# Reading a nanobody interface, swap by swap

The starting design was a nanobody of 119 residues, modelled with all three CDR loops against its target, a ChrR-like cupin domain-containing protein from Paenibacillaceae.

Target sequence: MENKHVIIPKEKMVWSPGVYENTEMCYLWDDPELERRVFLLKMKPGSVIPMHDHPQREIAMLLEGEMILNETEIMREGDFLTAGLGESHEVTTEKGCVLFLYIDYNVEKKKIVDAL

Starting nanobody: EVQLQESGGGLVQAGGSLRLSCAASGRTLSNFIMGWFRQAPGKEREFVAEIGLNGINTYYADSVKGRFTISRDNAKNTVYLQMNSLKPEDTAVYYCAANLWGPFVYDYWGQGTQVTVSS

Here is the predicted structure of the unmutated complex.
């Protein structure tokens, strides 16, 4: 098998406006056939990601700064988060933060494998 | 491969009301976070409202809070935007959008419907 790994140098990353005010997204990898995405989320100081659902499995790690979930749970640099169907949270940050995010959009293919 | 089609736009006097509809085909909306966005001439597209899978979580831009209501009818595969107390500043093309994969990205977009609010 040939090695098809991808490297994106930090200086070549492209940031675009996110859905919510004072947020930005950087798309790192997208596999539309498998419905999976990897991106970074940047939240400026004082920004909010409102209470939201998770249609698919979200896997995240805090790369920089701090954030607070549901006004009570603090995540710091290096902390890990996963959330999925039926789970909701609001995210705030006082000083700003950067998250690494992997979203697995293809939940139903996993159900077939797990039936055995 | 979901297709979204907005309807219900038009010309309305300030202080009036309109109800926008967004019908989906190709896939059921029940697992989508749904949103409305708008774009006025010469301005960037802006967020208006979004609604979670079962209608429990809703979120509105400050400029429309208290005047607009997003709702969904999953049995009809349709999302609505009730717009009350309309202002000339609400004049824009309104877009329905669908987000299957979390709150961070909307992948599917309708073609838009024009709303014009006259004074």

Numbering runs sequentially along each chain, without an antibody scheme. The binder's CDR3 lay across the target's strands, with F104 among mostly nonpolar side chains and D107 in a salt bridge to target R37. CDR1 and CDR2 met the target's P50 to P55 stretch, and binder E50 hydrogen-bonded to target Y20.

Every structure and outcome here was computed, and only experiments could confirm them. All swaps were made in the binder, each design building on the running best.

## 1. P103D and F104R

With P103D and F104R, the design ranked far lower than the start. P103 had rested against target Y20 and H52, and F104 against target M25, F39, L41, E58 and L101. No reliable pose emerged. Burying charges in this largely nonpolar patch was probably costly, though either swap could have been responsible.

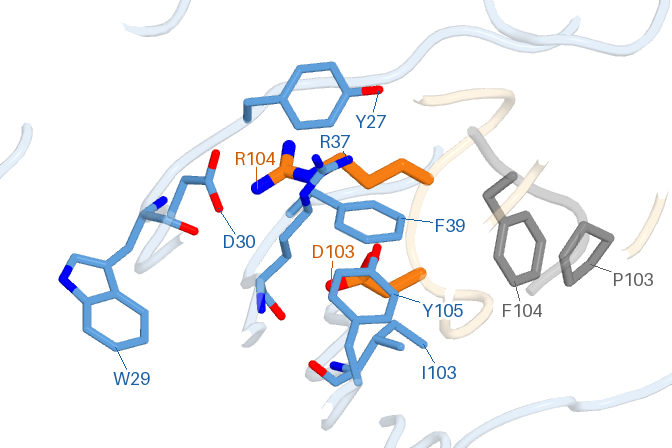
F104R and P103D, laid onto the earlier pose near target Y27, R37 and F39, with old side chains gray, new ones orange and target residues blue. In every panel, a dashed line is a polar contact in that particular model; only those that persist from model to model count as bonds in the text.

## 2. N31G and D107N

Predicted binding was weaker after N31G and D107N. N31 had only grazed target P55 and E108, whereas D107 had paired with target R37. Neutral asparagine cannot form that salt bridge, a plausible cost, but the new pose was too uncertain to check.

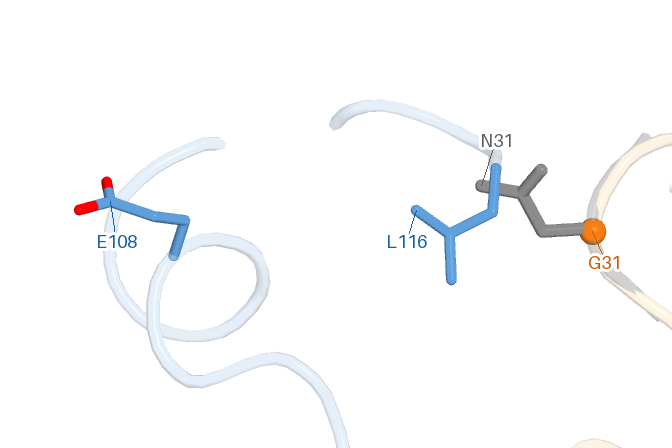
N31G beside target E108 and L116.

## 3. Y59L and G102S

Y59L together with G102S ranked much lower. Y59 had lain against target Y20 and P50, while G102 brushed target P55. The variant could not be placed with confidence. Losing a flat aromatic surface may have mattered, as may losing glycine's backbone freedom.

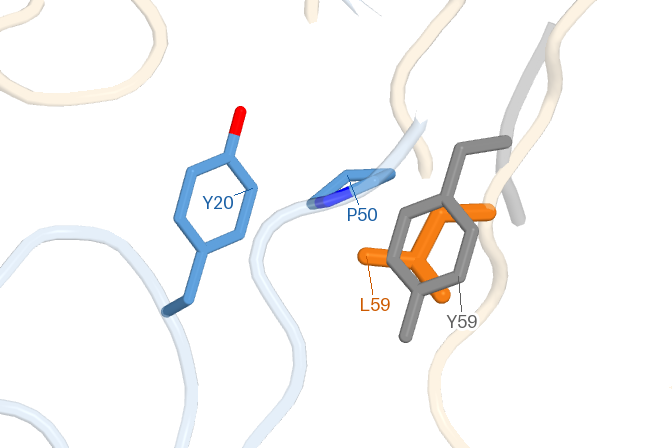
Y59L with target Y20 and P50.

## 4. G52Q and L100V

The pair G52Q and L100V weakened predicted binding. Both original residues had been marginal contacts, G52 near target D53 and L100 near target P55 and Q56. With no dependable new pose, these faint contacts left the result unexplained.

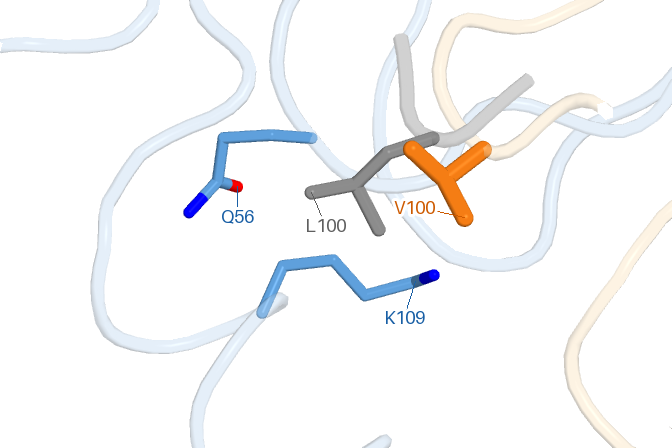
L100V near target Q56 and K109.

## 5. I33P and V105P

Introducing I33P and V105P made predicted binding far weaker. I33 had touched target D53 and P55, and V105 had leaned on target Y27. Proline restricts the backbone and removes its hydrogen-bond donor, so either loop may have been distorted. The pose remained unresolved.

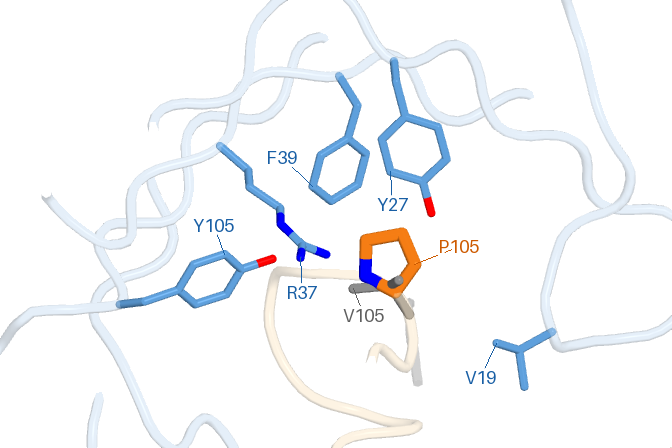
V105P, laid onto the earlier pose near target Y27, R37 and F39.

## 6. I33L and D107E

The design carrying I33L and D107E ranked lower. Both swaps preserved the chemistry, yet the model lost confidence in the pose. Leucine's branching might have fitted target D53 and P55 less well, or glutamate's extra length might have misaligned the bridge to target R37.

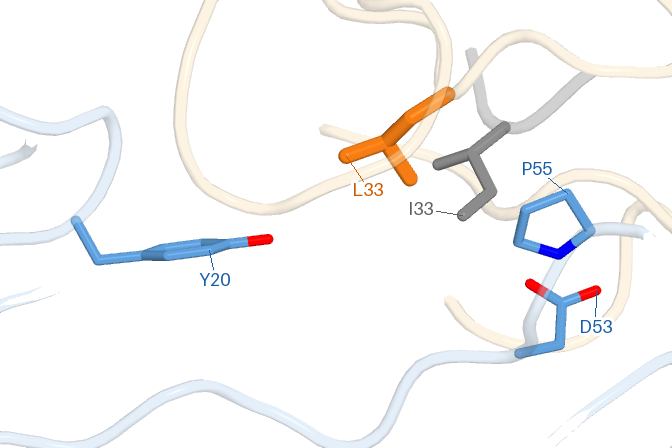
I33L with target Y20, D53 and P55.

## 7. Y106L

On its own, Y106L ranked far lower and left no convincing pose. The tyrosine had packed against target V19. Since leucine is also hydrophobic, the result suggested a need for something more specific, perhaps a broad ring covering the valine or supporting CDR3.

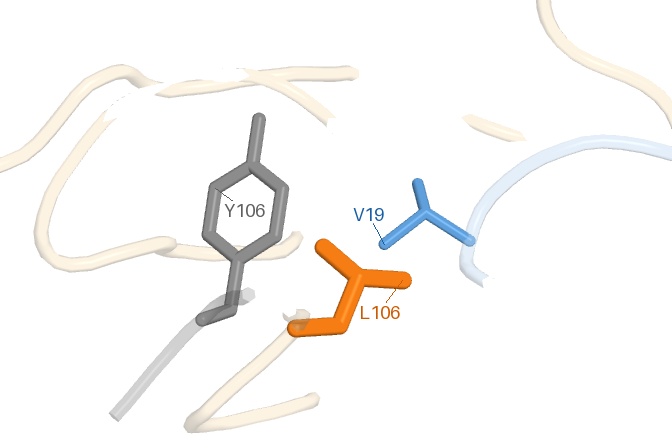
Y106L beside target V19.

## 8. I33Y and V105M

Predicted binding grew stronger with I33Y and V105M, and this design became the running best. Y33 lay against target H52 and D53, where isoleucine had met D53 and P55. M105 reached target R37 and F39, where valine had met Y27. Nearby, binder N54 gained a backbone hydrogen bond to target D53, and binder N57 met target H52. The larger side chains probably filled space better, though their separate contributions were unknown.

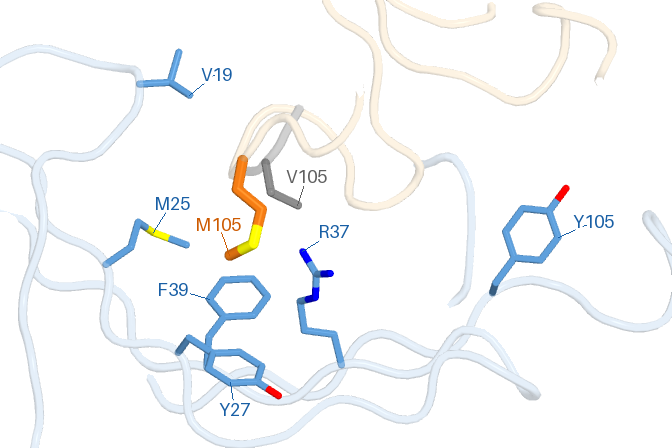
V105M among target Y27, R37 and F39.

## 9. L100P

L100P ranked lower than the new running best. Leucine and proline both touched target Y105, and binder R27 even gained a hydrogen bond to it. The contacts did not explain the drop, although proline may have strained CDR3.

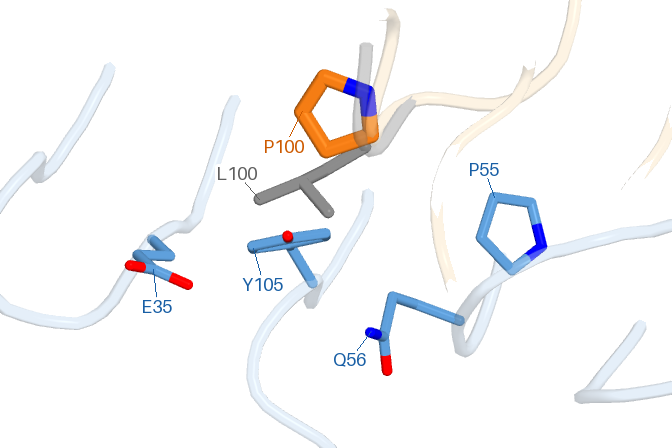
L100P near target E35, P55 and Y105.

## 10. S30L and G52D

Combining S30L with G52D gave much weaker predicted binding and no trustworthy pose. S30 had made no consistent contact, while G52 sat just beside target D53. A side chain there may have crowded the site, with aspartate adding charge repulsion, but S30L could also have contributed.

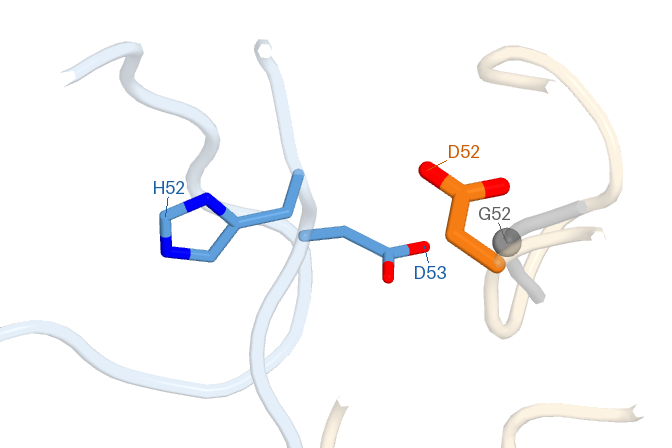
G52D next to target H52 and D53.

## 11. N99S

The single swap N99S ranked higher and was carried forward. Neither asparagine nor serine held a steady contact with the target. Binder F104, however, gained target I49 while losing L41 and L101. The benefit was presumably indirect, perhaps because a smaller residue let CDR3 settle differently.

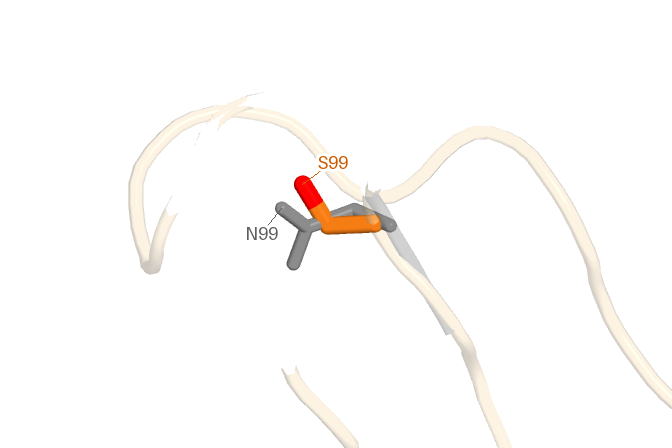
N99S, with no target residue close enough to be drawn.

## 12. N54S and N57Y

N54S and N57Y strengthened predicted binding, giving a new running best. S54 kept the backbone hydrogen bond to target D53 and added another bond to that residue. Y57 retained asparagine's contacts with target M51 and H52 and its hydrogen bond to S88, while also packing against D53 and S88. Binder N31 gained a backbone hydrogen bond to target Y105. A small hydroxyl and a polar ring seemed to suit this exposed rim, though neither was tested alone.

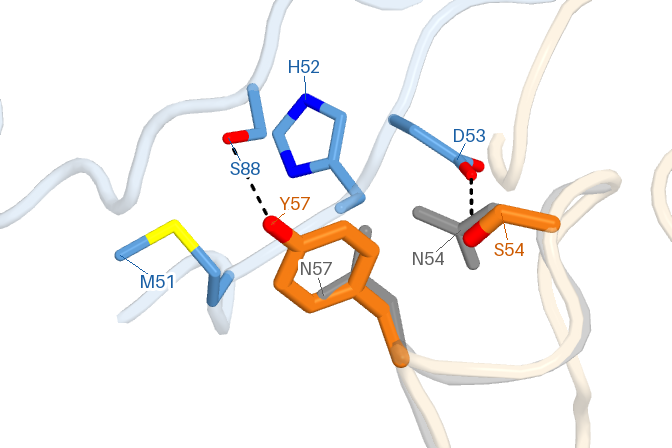
N57Y and N54S with target M51, H52, D53 and S88.

## 13. Y57F and W101S

After Y57F and W101S, the design ranked far lower. F57 kept tyrosine's packing but, lacking a hydroxyl, lost the hydrogen bond to target S88. W101 had covered target E35, R36, R37 and I103. Serine hydrogen-bonded to R37 and touched target I103 and Y105, but no longer reached E35 or R36. Binder N31 also let go of target Y105. The new bond apparently could not offset these losses.

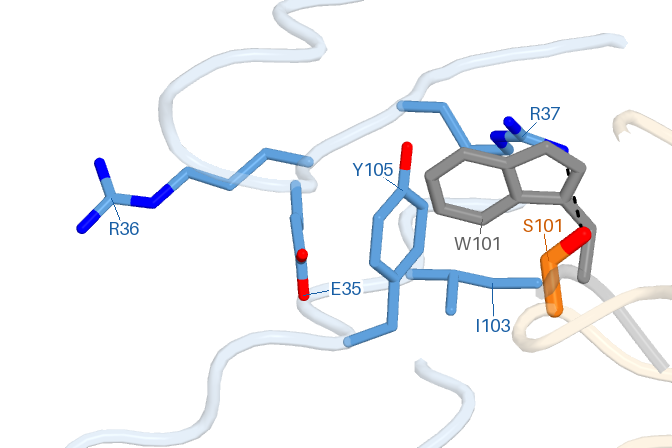
W101S among target E35, R36, R37, I103 and Y105.

## 14. Y57D and G102L

Y57D paired with G102L left predicted binding far weaker, and the placement uncertain. Aspartate replaced the ring that had covered target M51, H52, D53 and S88, and may have repelled D53. Leucine added bulk where glycine had skimmed target P55, another possible cost.

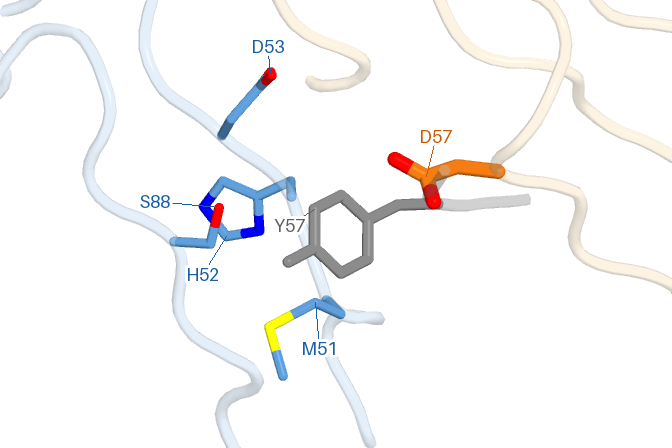
Y57D with target M51, H52, D53 and S88.

## 15. Y33K and P103T

A much lower rank followed Y33K and P103T. Both original rings had touched target H52, with Y33 also meeting target D53 and P103 meeting target Y20. Lysine might in principle pair with D53, but no credible pose supported that. Ring packing or proline's rigidity may have been missed.

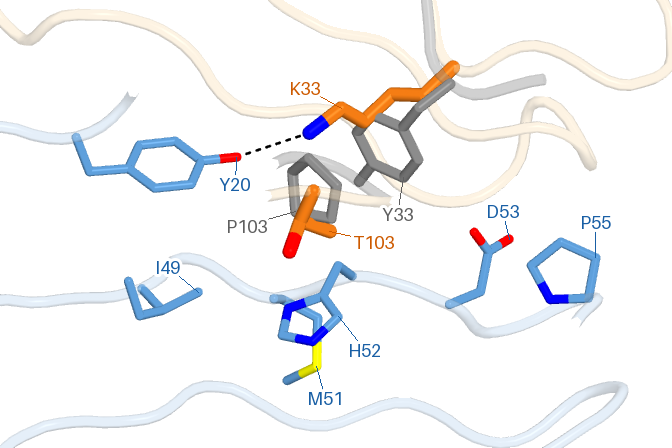
P103T and Y33K near target Y20, H52 and D53.

## 16. S54P and L100F

With S54P and L100F, predicted binding was much weaker. The pose shifted, and P54 made neither of serine's hydrogen bonds to target D53, consistent with proline's lack of donors. F100 touched target Y105 and V107, where leucine had met E35 and Y105. Binder N31 lost target Y105, and fresh contacts elsewhere apparently did not compensate.

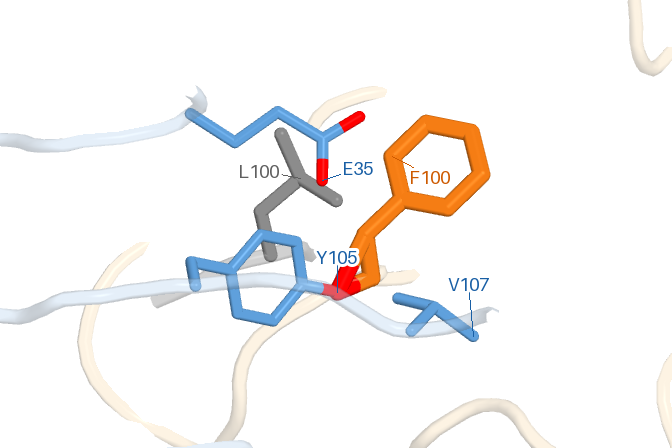
L100F with target E35, Y105 and V107.

## 17. G52F and Y57G

The design with G52F and Y57G ranked far lower. F52 reached target M51, but G57 kept none of tyrosine's contacts with target M51, H52, D53 and S88. Binder S54 lost its backbone bond to D53, although binder Y33 gained a bond to that residue's backbone. A ring at 52 seemed a poor substitute for one at 57.

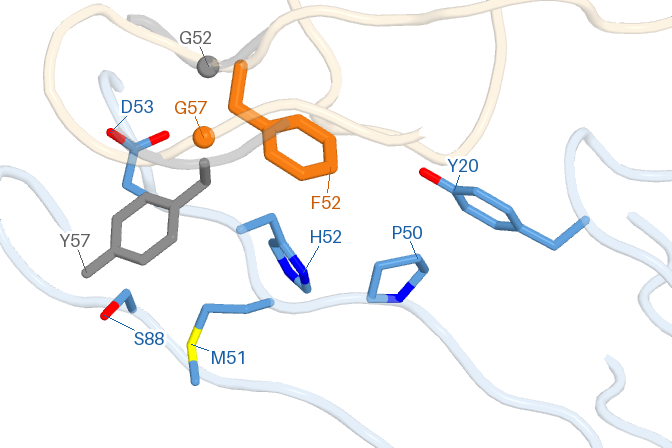
Y57G and G52F near target M51, H52, D53 and S88.

## What this target wants from a binder

The best overall was design 12, carrying I33Y, N54S, N57Y, N99S and V105M. It ranked far higher than the start, with a confidently predicted interface.

Final nanobody: EVQLQESGGGLVQAGGSLRLSCAASGRTLSNFYMGWFRQAPGKEREFVAEIGLSGIYTYYADSVKGRFTISRDNAKNTVYLQMNSLKPEDTAVYYCAASLWGPFMYDYWGQGTQVTVSS

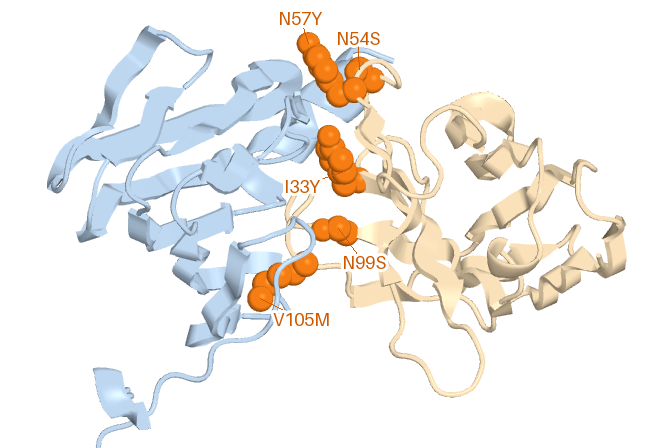
The final complex, with the target pale blue, the binder pale orange and side chains that differ from the start as orange spheres.

Across the target's strands, the predictions favored large CDR3 side chains: W101 over target E35 to R37 and I103, F104 on target M25 and F39, and M105, which finished against target Y27 and F39. Binder D107 supplied a salt bridge to target R37, and binder R27 one to target E35.

Around the target's H52 and D53, they favored rings and hydrogen-bond donors: the binder's Y33, S54, the backbone of L53, and Y57, which also bonded to target S88. Target Y20 was held by binder E50, Y59 and P103, and target V19 by binder Y106.

The clearest lessons came from single swaps, which favored tyrosine over leucine at binder position 106, leucine over proline at 100, and serine over asparagine at 99. Paired swaps gave more tentative warnings: avoid charges at 103 and 104, side chains on glycines 52 and 102, new prolines in the contact loops, and trimming the interface's aromatic residues.